Shaping a minibinder against an S-protein homolog

The surface this binder covers is a sheet of strands and its bordering loops on an S-protein homolog from Caryophyllales. The 66-residue minibinder lays a strand along one edge of the sheet and rests a helix on a largely hydrophobic patch nearby.

Target sequence: MMTTHQLKKYLTPLILLITIILSFSINETDAIRAHVRITNMLGQGTNAQIRCLSEHGGPDVPTQDVPFMGLYEFGFTPSIWGLTNYNCEFVFNGASHWFQIYNEHRERNVCSSLCWWIIKVDGPCLIQKIDYVGVNNEDVDCKPWNN

Starting binder sequence: MSSNFYIVVRNAKGEVLSASGRPPDADPDDLPPEITKAEYRAYLEMLLAQLGDDDAEDVRAMLRAL

Here is the predicted structure of the unmutated complex.
């Protein structure tokens, strides 16, 4: 029979190793992916070039041509520091506009897994009821472009 | 550097124009909310309410195709 001292000598490192292994496994399975969807609602025949720049360490989202009523959707794992932000450029009608399409502090309690924006000439609008999408579609929150 | 990064671009009919990375349907535990036909119809009706008559015909055509 092992003594209490010998049991603690071997059990403590084993428990620490097991917790380390479980932490790695839990981290892989607990990653929550956020999704941003942008629909071009600028008007018939108006394409938009859209690109999004990571403001904290993640990959940039490449420039794409998005036709009227098309969508530009991207997904990412938010930073463990809670500082994931994306600032996007929208080019249409010969002009460039910027908007921070994702701010983790701002979006944390507004979107669940999907933040769905529609873009209009005067600015983007967030669809307020993505988690509850029924026949009532009147709830959007429109913002002006960032200068 | 996340293996979870993706981008997809679709046209008005939902057809993929460009895609890269690991799309959401490749990991069933990381899918965005499903969009049912009824939800997509409600979305199109919301867009129609925001558009002028001249801009609305593509949306009306999509609604007819549902």
């Amino acid at each position: 029979m092992m003594t209490t001292h010998q049991l603690k000598k071997y059990l403590t490192p084993l428990i620490l190793l097991i917790t380390i292994i479980l932490s790695f496994s839990i981290n892989e399975t607990d990653a929550i992916r956020a999704h941003v969807r942008i629909t071009n609602m600028l008007g018939q025949g108006t394409n938009a070039q859209i690109r999004c720049l990571s403001e904290h360490g993640g990959p940039d989202v490449p420039t794409q041509d998005v036709p009227f009523m098309g969508l530009y959707e991207f997904g990412f794992t938010p930073s463990i520091w809670g500082l994931t932000n994306y600032n996007c450029e929208f080019v249409f009608n010969g002009a460039s506009h910027w908007f921070q399409i994702y701010n983790e502090h701002r979006e944390r309690n507004v979107c669940s897994s999907l933040c769905w924006w529609i873009i209009k000439v005067d600015g983007p609008c967030l669809i307020q009821k993505i988690d509850y999408v029924g026949v009532n579609n009147e709830d959007v929150d429109c913002k002006p472009w960032n200068n | 550097m996340s293996s979870n990064f993706y981008i997809v671009v679709r046209n008005a009919k939902g057809e993929v124009l460009s895609a890269s990375g690991r799309p959401p349907d490749a990991d069933p535990d990381d899918l965005p909310p499903e969009i049912t036909k009824a939800e997509y119809r409600a979305y199109l009706e919301m867009l129609l309410a925001q558009l002028g008559d001249d801009d609305a015909e593509d949306v009306r055509a999509m609604l007819r195709a549902l």

All structures and binding effects here are computed, and none has been measured. Each trial mutates the baseline, the best binder so far, and its mutations are carried forward only if they improve on it.

Binder Tyr6 lies against target Arg33, His35 and Glu73 through Gly75, hydrogen bonding to His35 and Glu73 and pairing backbones with Gly75. Binder Tyr43, on the first helix, touches target Thr39, Trp116 and Ile127. What follows from mutating tyrosine 6 to lysine and tyrosine 43 to phenylalanine?

Prediction: Affinity decreases sharply, and no reliable binding arrangement emerges. Losing the ring at position 6, or the hydroxyl that bonded Tyr43 to target Thr39, could be responsible.

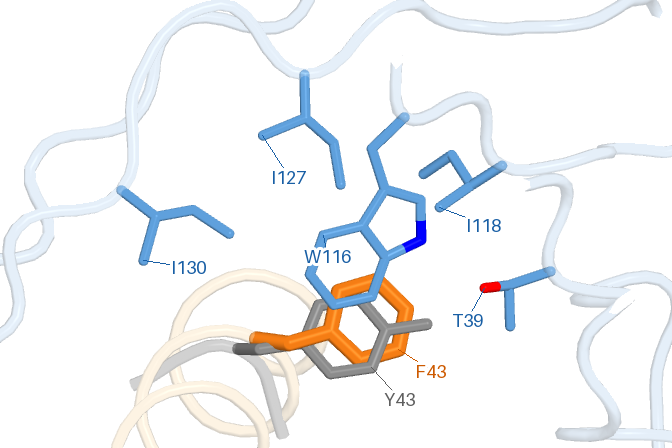
Tyrosine 43 to phenylalanine near target Thr39, Trp116 and Ile127, with the old side chain gray, the new one orange and target residues blue. In every panel, a dashed line is a polar contact in that particular model; the text goes by what most predictions agree on, which may be fewer bonds.

Further along the strand, binder Arg10 packs against target Leu71 and pairs with its backbone. How does arginine 10 to asparagine fare alongside tyrosine 6 to methionine?

Prediction: This is expected to be a far weaker binder, again without a trustworthy placement. Methionine is hydrophobic but probably cannot replace a flat, hydrogen-bonding ring.

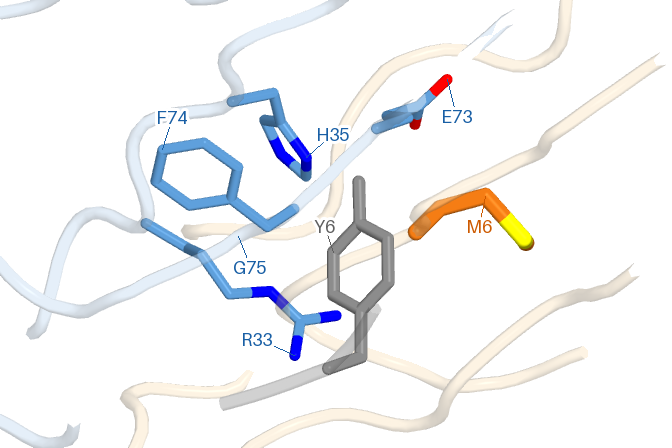
Tyrosine 6 to methionine, overlaid on the earlier pose, near target His35 and Glu73.

Binder Pro23, in a loop, only grazes target Arg33. What if proline 23 to glutamine accompanies tyrosine 6 to serine?

Prediction: The pair is predicted to be very harmful, leaving the complex uncertain. Serine keeps a hydroxyl but presumably lacks the reach and surface of tyrosine.

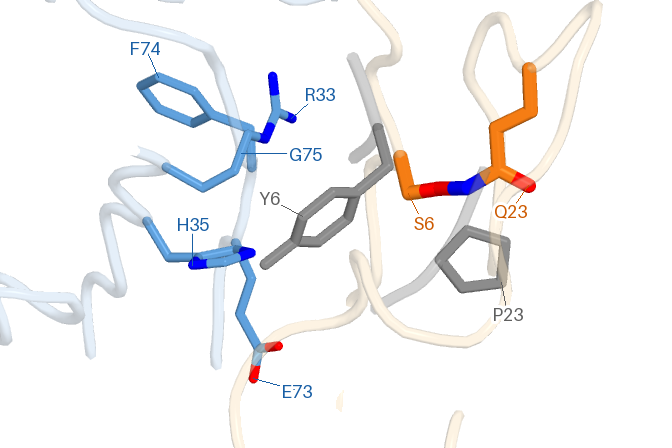
Tyrosine 6 to serine and proline 23 to glutamine, with target Arg33, His35 and Glu73.

On the first helix, binder Ala42 brushes target Val135, while Leu47 presses on target Met41, Met69 and Ile118. What comes of alanine 42 to valine with leucine 47 to alanine?

Prediction: Affinity increases greatly, and this becomes the baseline. The binder shifts: Val42 meets target Asp139, Ala47 keeps both methionines, and Tyr6 gains target Ile32. Redistributing bulk may let the helix sit better.

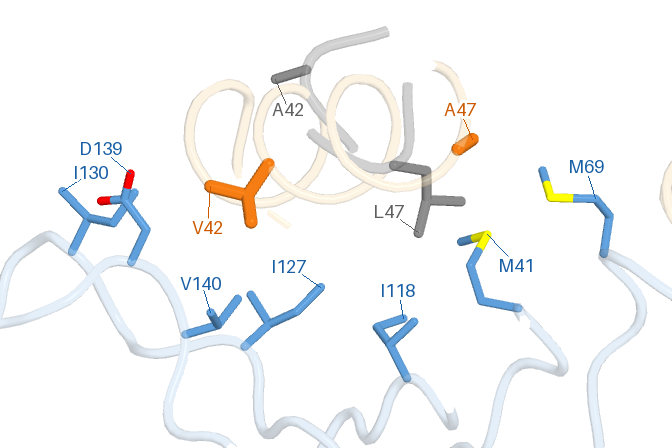
Leucine 47 to alanine and alanine 42 to valine, with target Met41, Met69 and Asp139.

Binder Ile35, in the loop before that helix, touches target Trp116, and Tyr6 still bonds to target His35 and Glu73. How do isoleucine 35 to methionine and tyrosine 6 to leucine compare?

Prediction: They are predicted to diminish binding. Met35 adds target Arg37 and Leu71, but Leu6 makes only glancing contact and backbone pairing is lost at binder positions 6, 8 and 10. The loosened strand likely outweighs the gain.

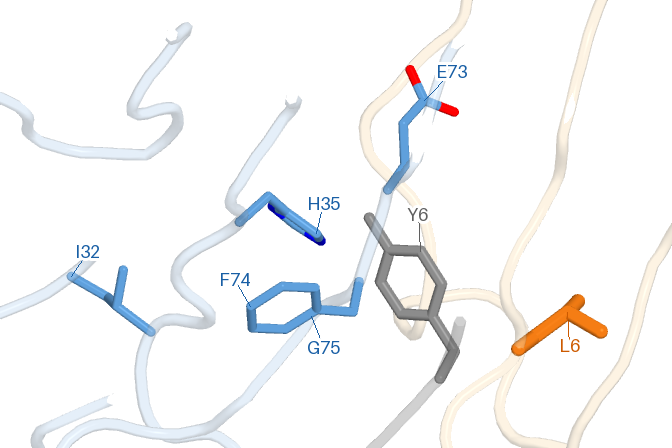
Tyrosine 6 to leucine near target His35, Glu73 and Phe74.

In the baseline, binder Asp30 bonds with target Ile32 and His35, and binder Tyr43 covers target Met41, Met69 and Trp116. What is the effect of aspartate 30 to asparagine with tyrosine 43 to glycine?

Prediction: Affinity falls steeply, and the binder cannot be placed with confidence. Glycine removes a large packing surface and tends to destabilize helices, making it the likelier cause.

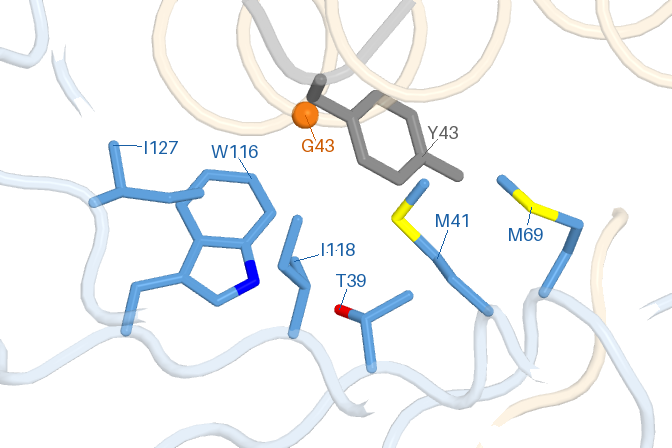
Tyrosine 43 to glycine near target Met41, Met69 and Trp116.

Binder Ile7 touches target Val61, Pro62 and Tyr72, and Ile35 touches target Trp116, while Ser20 and Ala49 have no lasting contacts. What about isoleucine 7 to leucine, serine 20 to alanine, isoleucine 35 to methionine and alanine 49 to glutamate?

Prediction: The set is predicted to boost binding, and all four enter the baseline. Leu7 adds target Gln64 and Phe74, Met35 adds Arg37 and Leu71, and Glu49 forms a salt bridge with Lys120. Ala20 stays free. Fuller packing and charge pairing may both contribute.

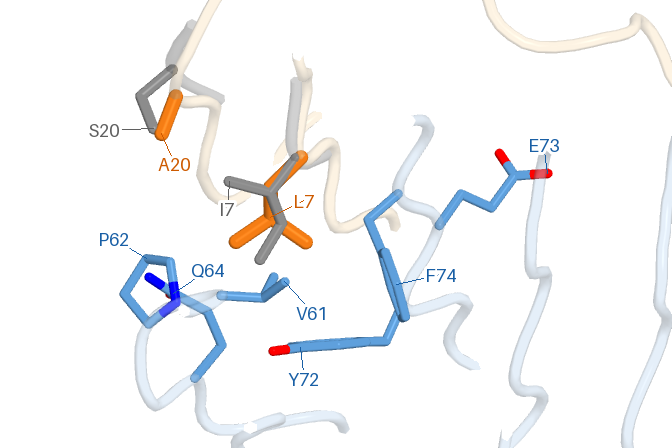
Isoleucine 7 to leucine and serine 20 to alanine, with target Gln64, Tyr72 and Phe74.

Besides the packing of Leu7, the binder has Ser18 hydrogen bonded to target Gln64, Ala47 against target Met41 and Met69, and a free Met1. Where do methionine 1 to glycine, leucine 7 to isoleucine, serine 18 to isoleucine and alanine 47 to methionine lead?

Prediction: A much weaker binder is expected. Ile7 gives up target Gln64 and Phe74, Ile18 touches Gln64 without the hydrogen bond, and Met47 loses Met41. These losses may add up.

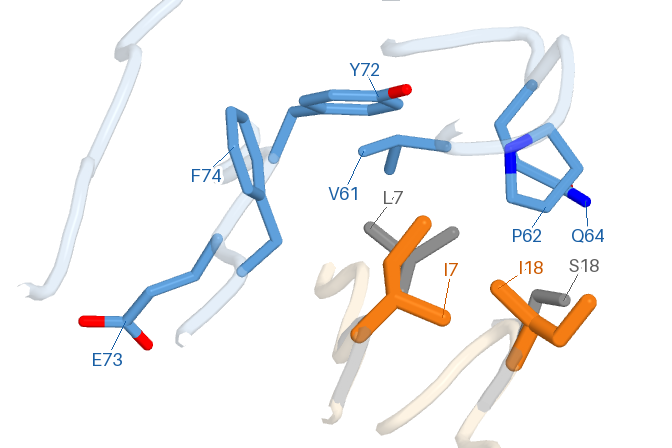
Leucine 7 to isoleucine and serine 18 to isoleucine, with target Gln64 and Phe74.

Binder Arg10 pairs backbones with target Leu71, and binder Pro32 skims target His35 and Glu73. What happens with arginine 10 to histidine and proline 32 to glutamate?

Prediction: Affinity decreases markedly. His10 keeps the pairing, but Glu32 finds no partner, and binder Asn4 and Asp30 lose contacts with target Ile32. Perhaps proline was holding the loop in shape.

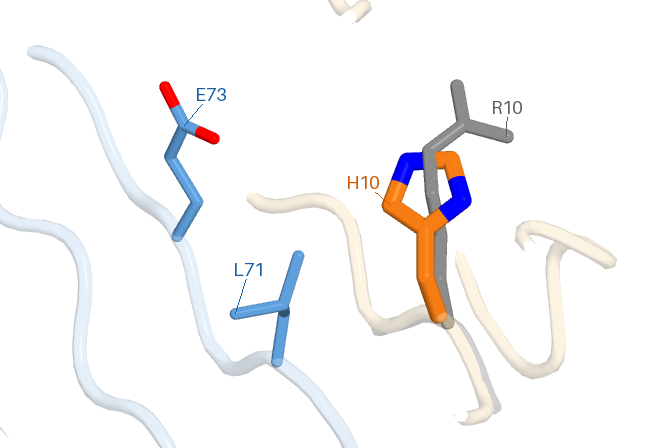
Arginine 10 to histidine beside target Leu71 and Glu73.

Binder Phe5 rests on target Pro59, and Leu7 sits among target Val61, Pro62, Tyr72 and Phe74. How does the strand respond to phenylalanine 5 to tyrosine and leucine 7 to glutamate?

Prediction: These mutations are predicted to diminish binding severely. Neither new residue keeps steady contact, plausibly because a charge is costly to bury among nonpolar side chains.

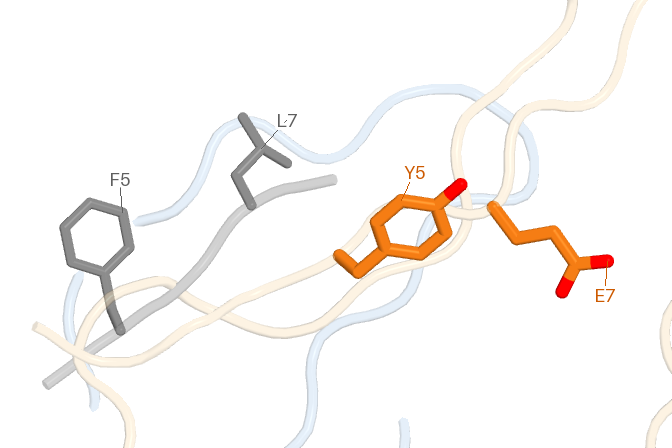
Leucine 7 to glutamate and phenylalanine 5 to tyrosine, with the old binder overlaid on the new pose and no target residue near enough to draw.

Binder Pro33 touches target His35 and Leu114 and bonds through its backbone to Arg37, while Tyr6 hydrogen bonds to target His35. What do tyrosine 6 to phenylalanine and proline 33 to phenylalanine do?

Prediction: They are predicted to be harmful. The binder shifts, Phe6 disengages and Phe33 lands on target Leu71 and Glu73. Either the missing hydroxyl or the bulkier loop could explain the move.

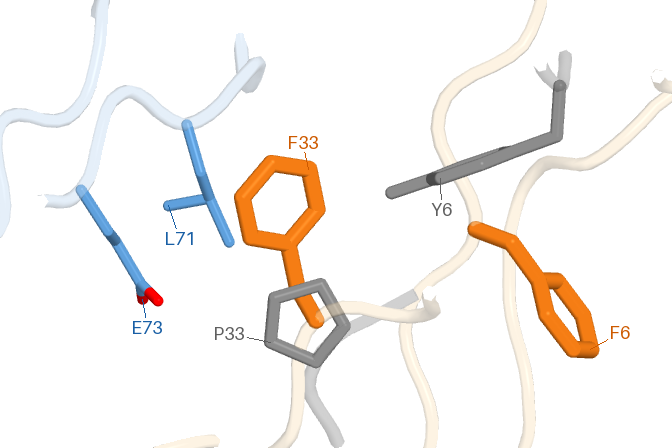
Tyrosine 6 to phenylalanine and proline 33 to phenylalanine, with the old binder overlaid on the new pose and target Leu71 and Glu73 drawn.

In the same loop, binder Asp25 has no stable contact and Leu31 scarcely reaches target His35. What results from aspartate 25 to serine and leucine 31 to arginine?

Prediction: Affinity increases, so both join the baseline. Neither gains a partner, although binder Phe5 and Ala20 now touch target Pro62. With other contacts lost, the interface offers no clear explanation.

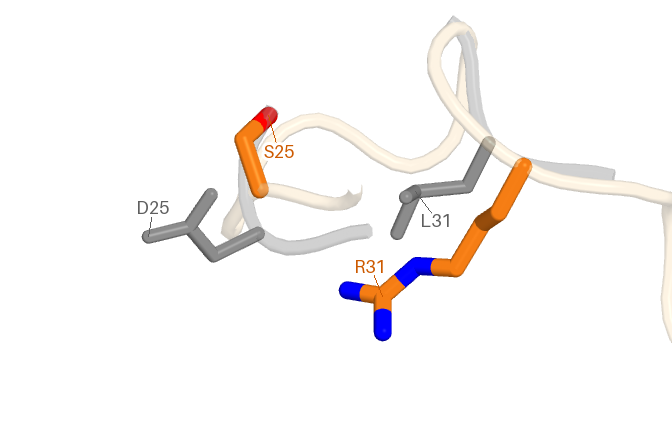
Leucine 31 to arginine and aspartate 25 to serine, with no target residue near enough to draw.

Binder Met35 spans target Arg37, Leu71 and Trp116, and Ala47 sits against target Met41 and Met69. What if methionine 35 to isoleucine and alanine 47 to leucine restore the starting residues?

Prediction: The reversal is expected to give a far weaker binder. Ile35 only brushes target Arg37, and Leu47 loses Met41. This suggests a need for reach at 35, compactness at 47, or both.

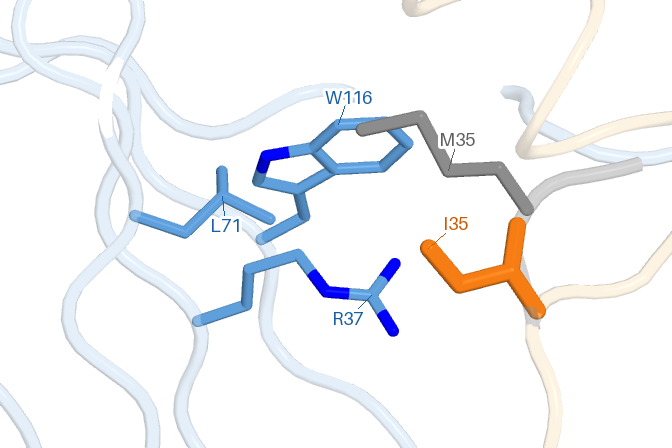
Methionine 35 to isoleucine near target Arg37, Leu71 and Trp116.

Binder Asn11 lightly touches target Pro67, Met69 and Gly70, while Val42 now packs against target Trp116, Ile130 and Val135. How do asparagine 11 to phenylalanine and valine 42 to asparagine fare?

Prediction: Affinity drops substantially. Phe11 settles onto all three neighbors, but Asn42 leaves its patch for target Tyr132. A polar amide probably suits that hydrophobic spot poorly.

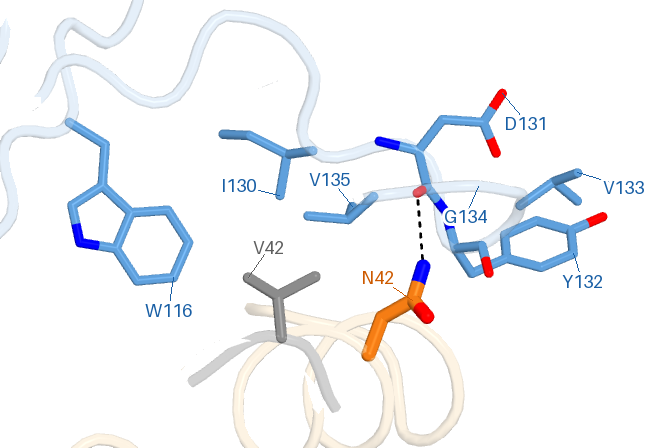
Valine 42 to asparagine near target Trp116, Ile130, Tyr132 and Val135.

Binder Leu7 and Val9 share target Gln64 and Tyr72, Arg10 pairs with target Leu71, and Leu51 touches target Gln44 and Phe68. What follows from leucine 7 to isoleucine, valine 9 to tyrosine, arginine 10 to glutamate and leucine 51 to tyrosine?

Prediction: The combination is predicted to be very harmful. The binder docks differently, with Glu10 pairing to target Gly75 and Tyr9 on His35. Changing three strand residues may have upset its alignment.

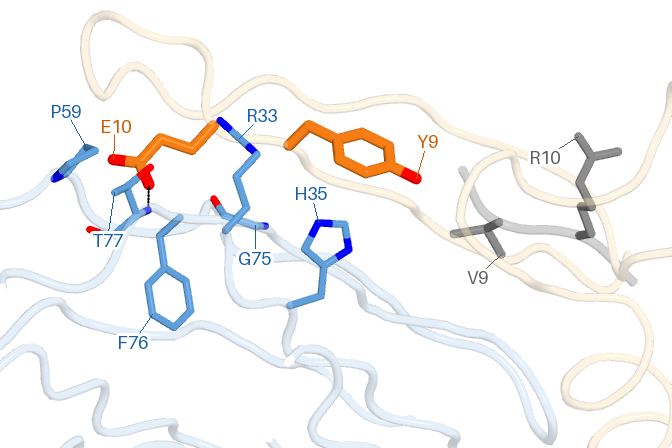
Arginine 10 to glutamate and valine 9 to tyrosine, with the old binder overlaid on the new pose, near target His35 and Gly75.

Binder Tyr6 contacts target Ile32, His35, Phe74 and Gly75, and Ala12 touches target Met69. What is the outcome of tyrosine 6 to histidine with alanine 12 to tyrosine?

Prediction: A weaker binder is expected. Tyr12 stays on target Met69, and His6 keeps Ile32 and the Gly75 pairing but loses His35 and Phe74. The smaller ring may not span the site.

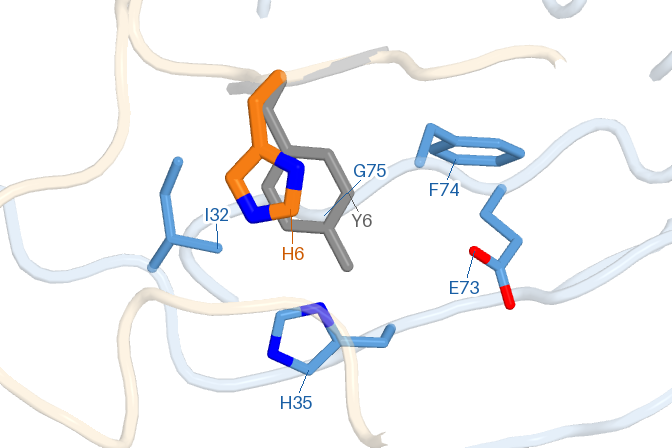
Tyrosine 6 to histidine near target Ile32, His35 and Gly75.

Binder Glu39 forms a salt bridge with target Arg37 and packs against Trp116 and Ile130, while binder Gln50 touches target Met41 and Phe68. What does shortening both do, through glutamate 39 to aspartate and glutamine 50 to asparagine?

Prediction: It is predicted to diminish binding greatly. Asp39 switches to target Lys129 and loses Ile130, Asn50 bonds to the Met41 backbone, and binder Met35 loses Arg37 and Leu71. Side-chain length seems to matter here.

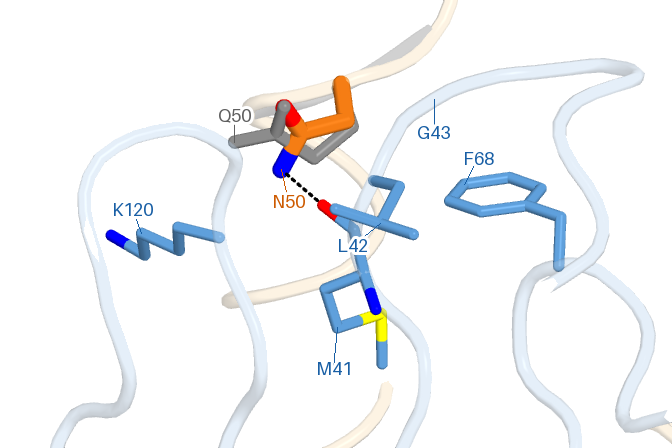
Glutamine 50 to asparagine near target Met41 and Phe68.

The best design is therefore the baseline completed by Ser25 and Arg31. It is predicted to bind far more strongly than the starting design, with a confidently modelled interface.

Final binder sequence: MSSNFYLVVRNAKGEVLSAAGRPPSADPDDRPPEMTKAEYRVYLEMALEQLGDDDAEDVRAMLRAL

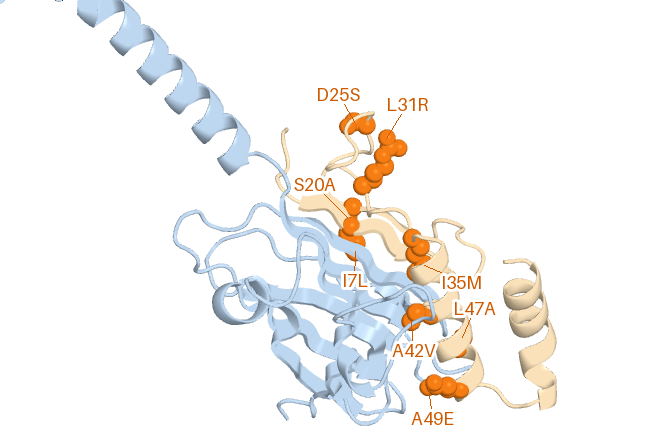
The final complex, with the target pale blue, the binder pale orange and side chains that differ from the start as orange spheres.

Since every trial combines mutations, individual preferences remain inferences. The predictions favor a binder strand that pairs with target Leu71, Glu73 and Gly75, carrying tyrosine at 6 to hydrogen bond with target His35 and leucine at 7 against target Tyr72 and Phe74. Every variant lacking Tyr6 has lower predicted affinity.

Across the sheet, they favor methionine at binder position 35 and glutamate at 39 beside target Arg37 and Trp116, valine at 42 on the hydrophobic patch, tyrosine at 43 and a small alanine at 47 against target Met41 and Met69, and glutamate at 49 facing target Lys120. They disfavor charge at 7, a polar residue at 42, bulk at 47, shortening 39 and 50 together, and replacing the loop prolines at 32 and 33.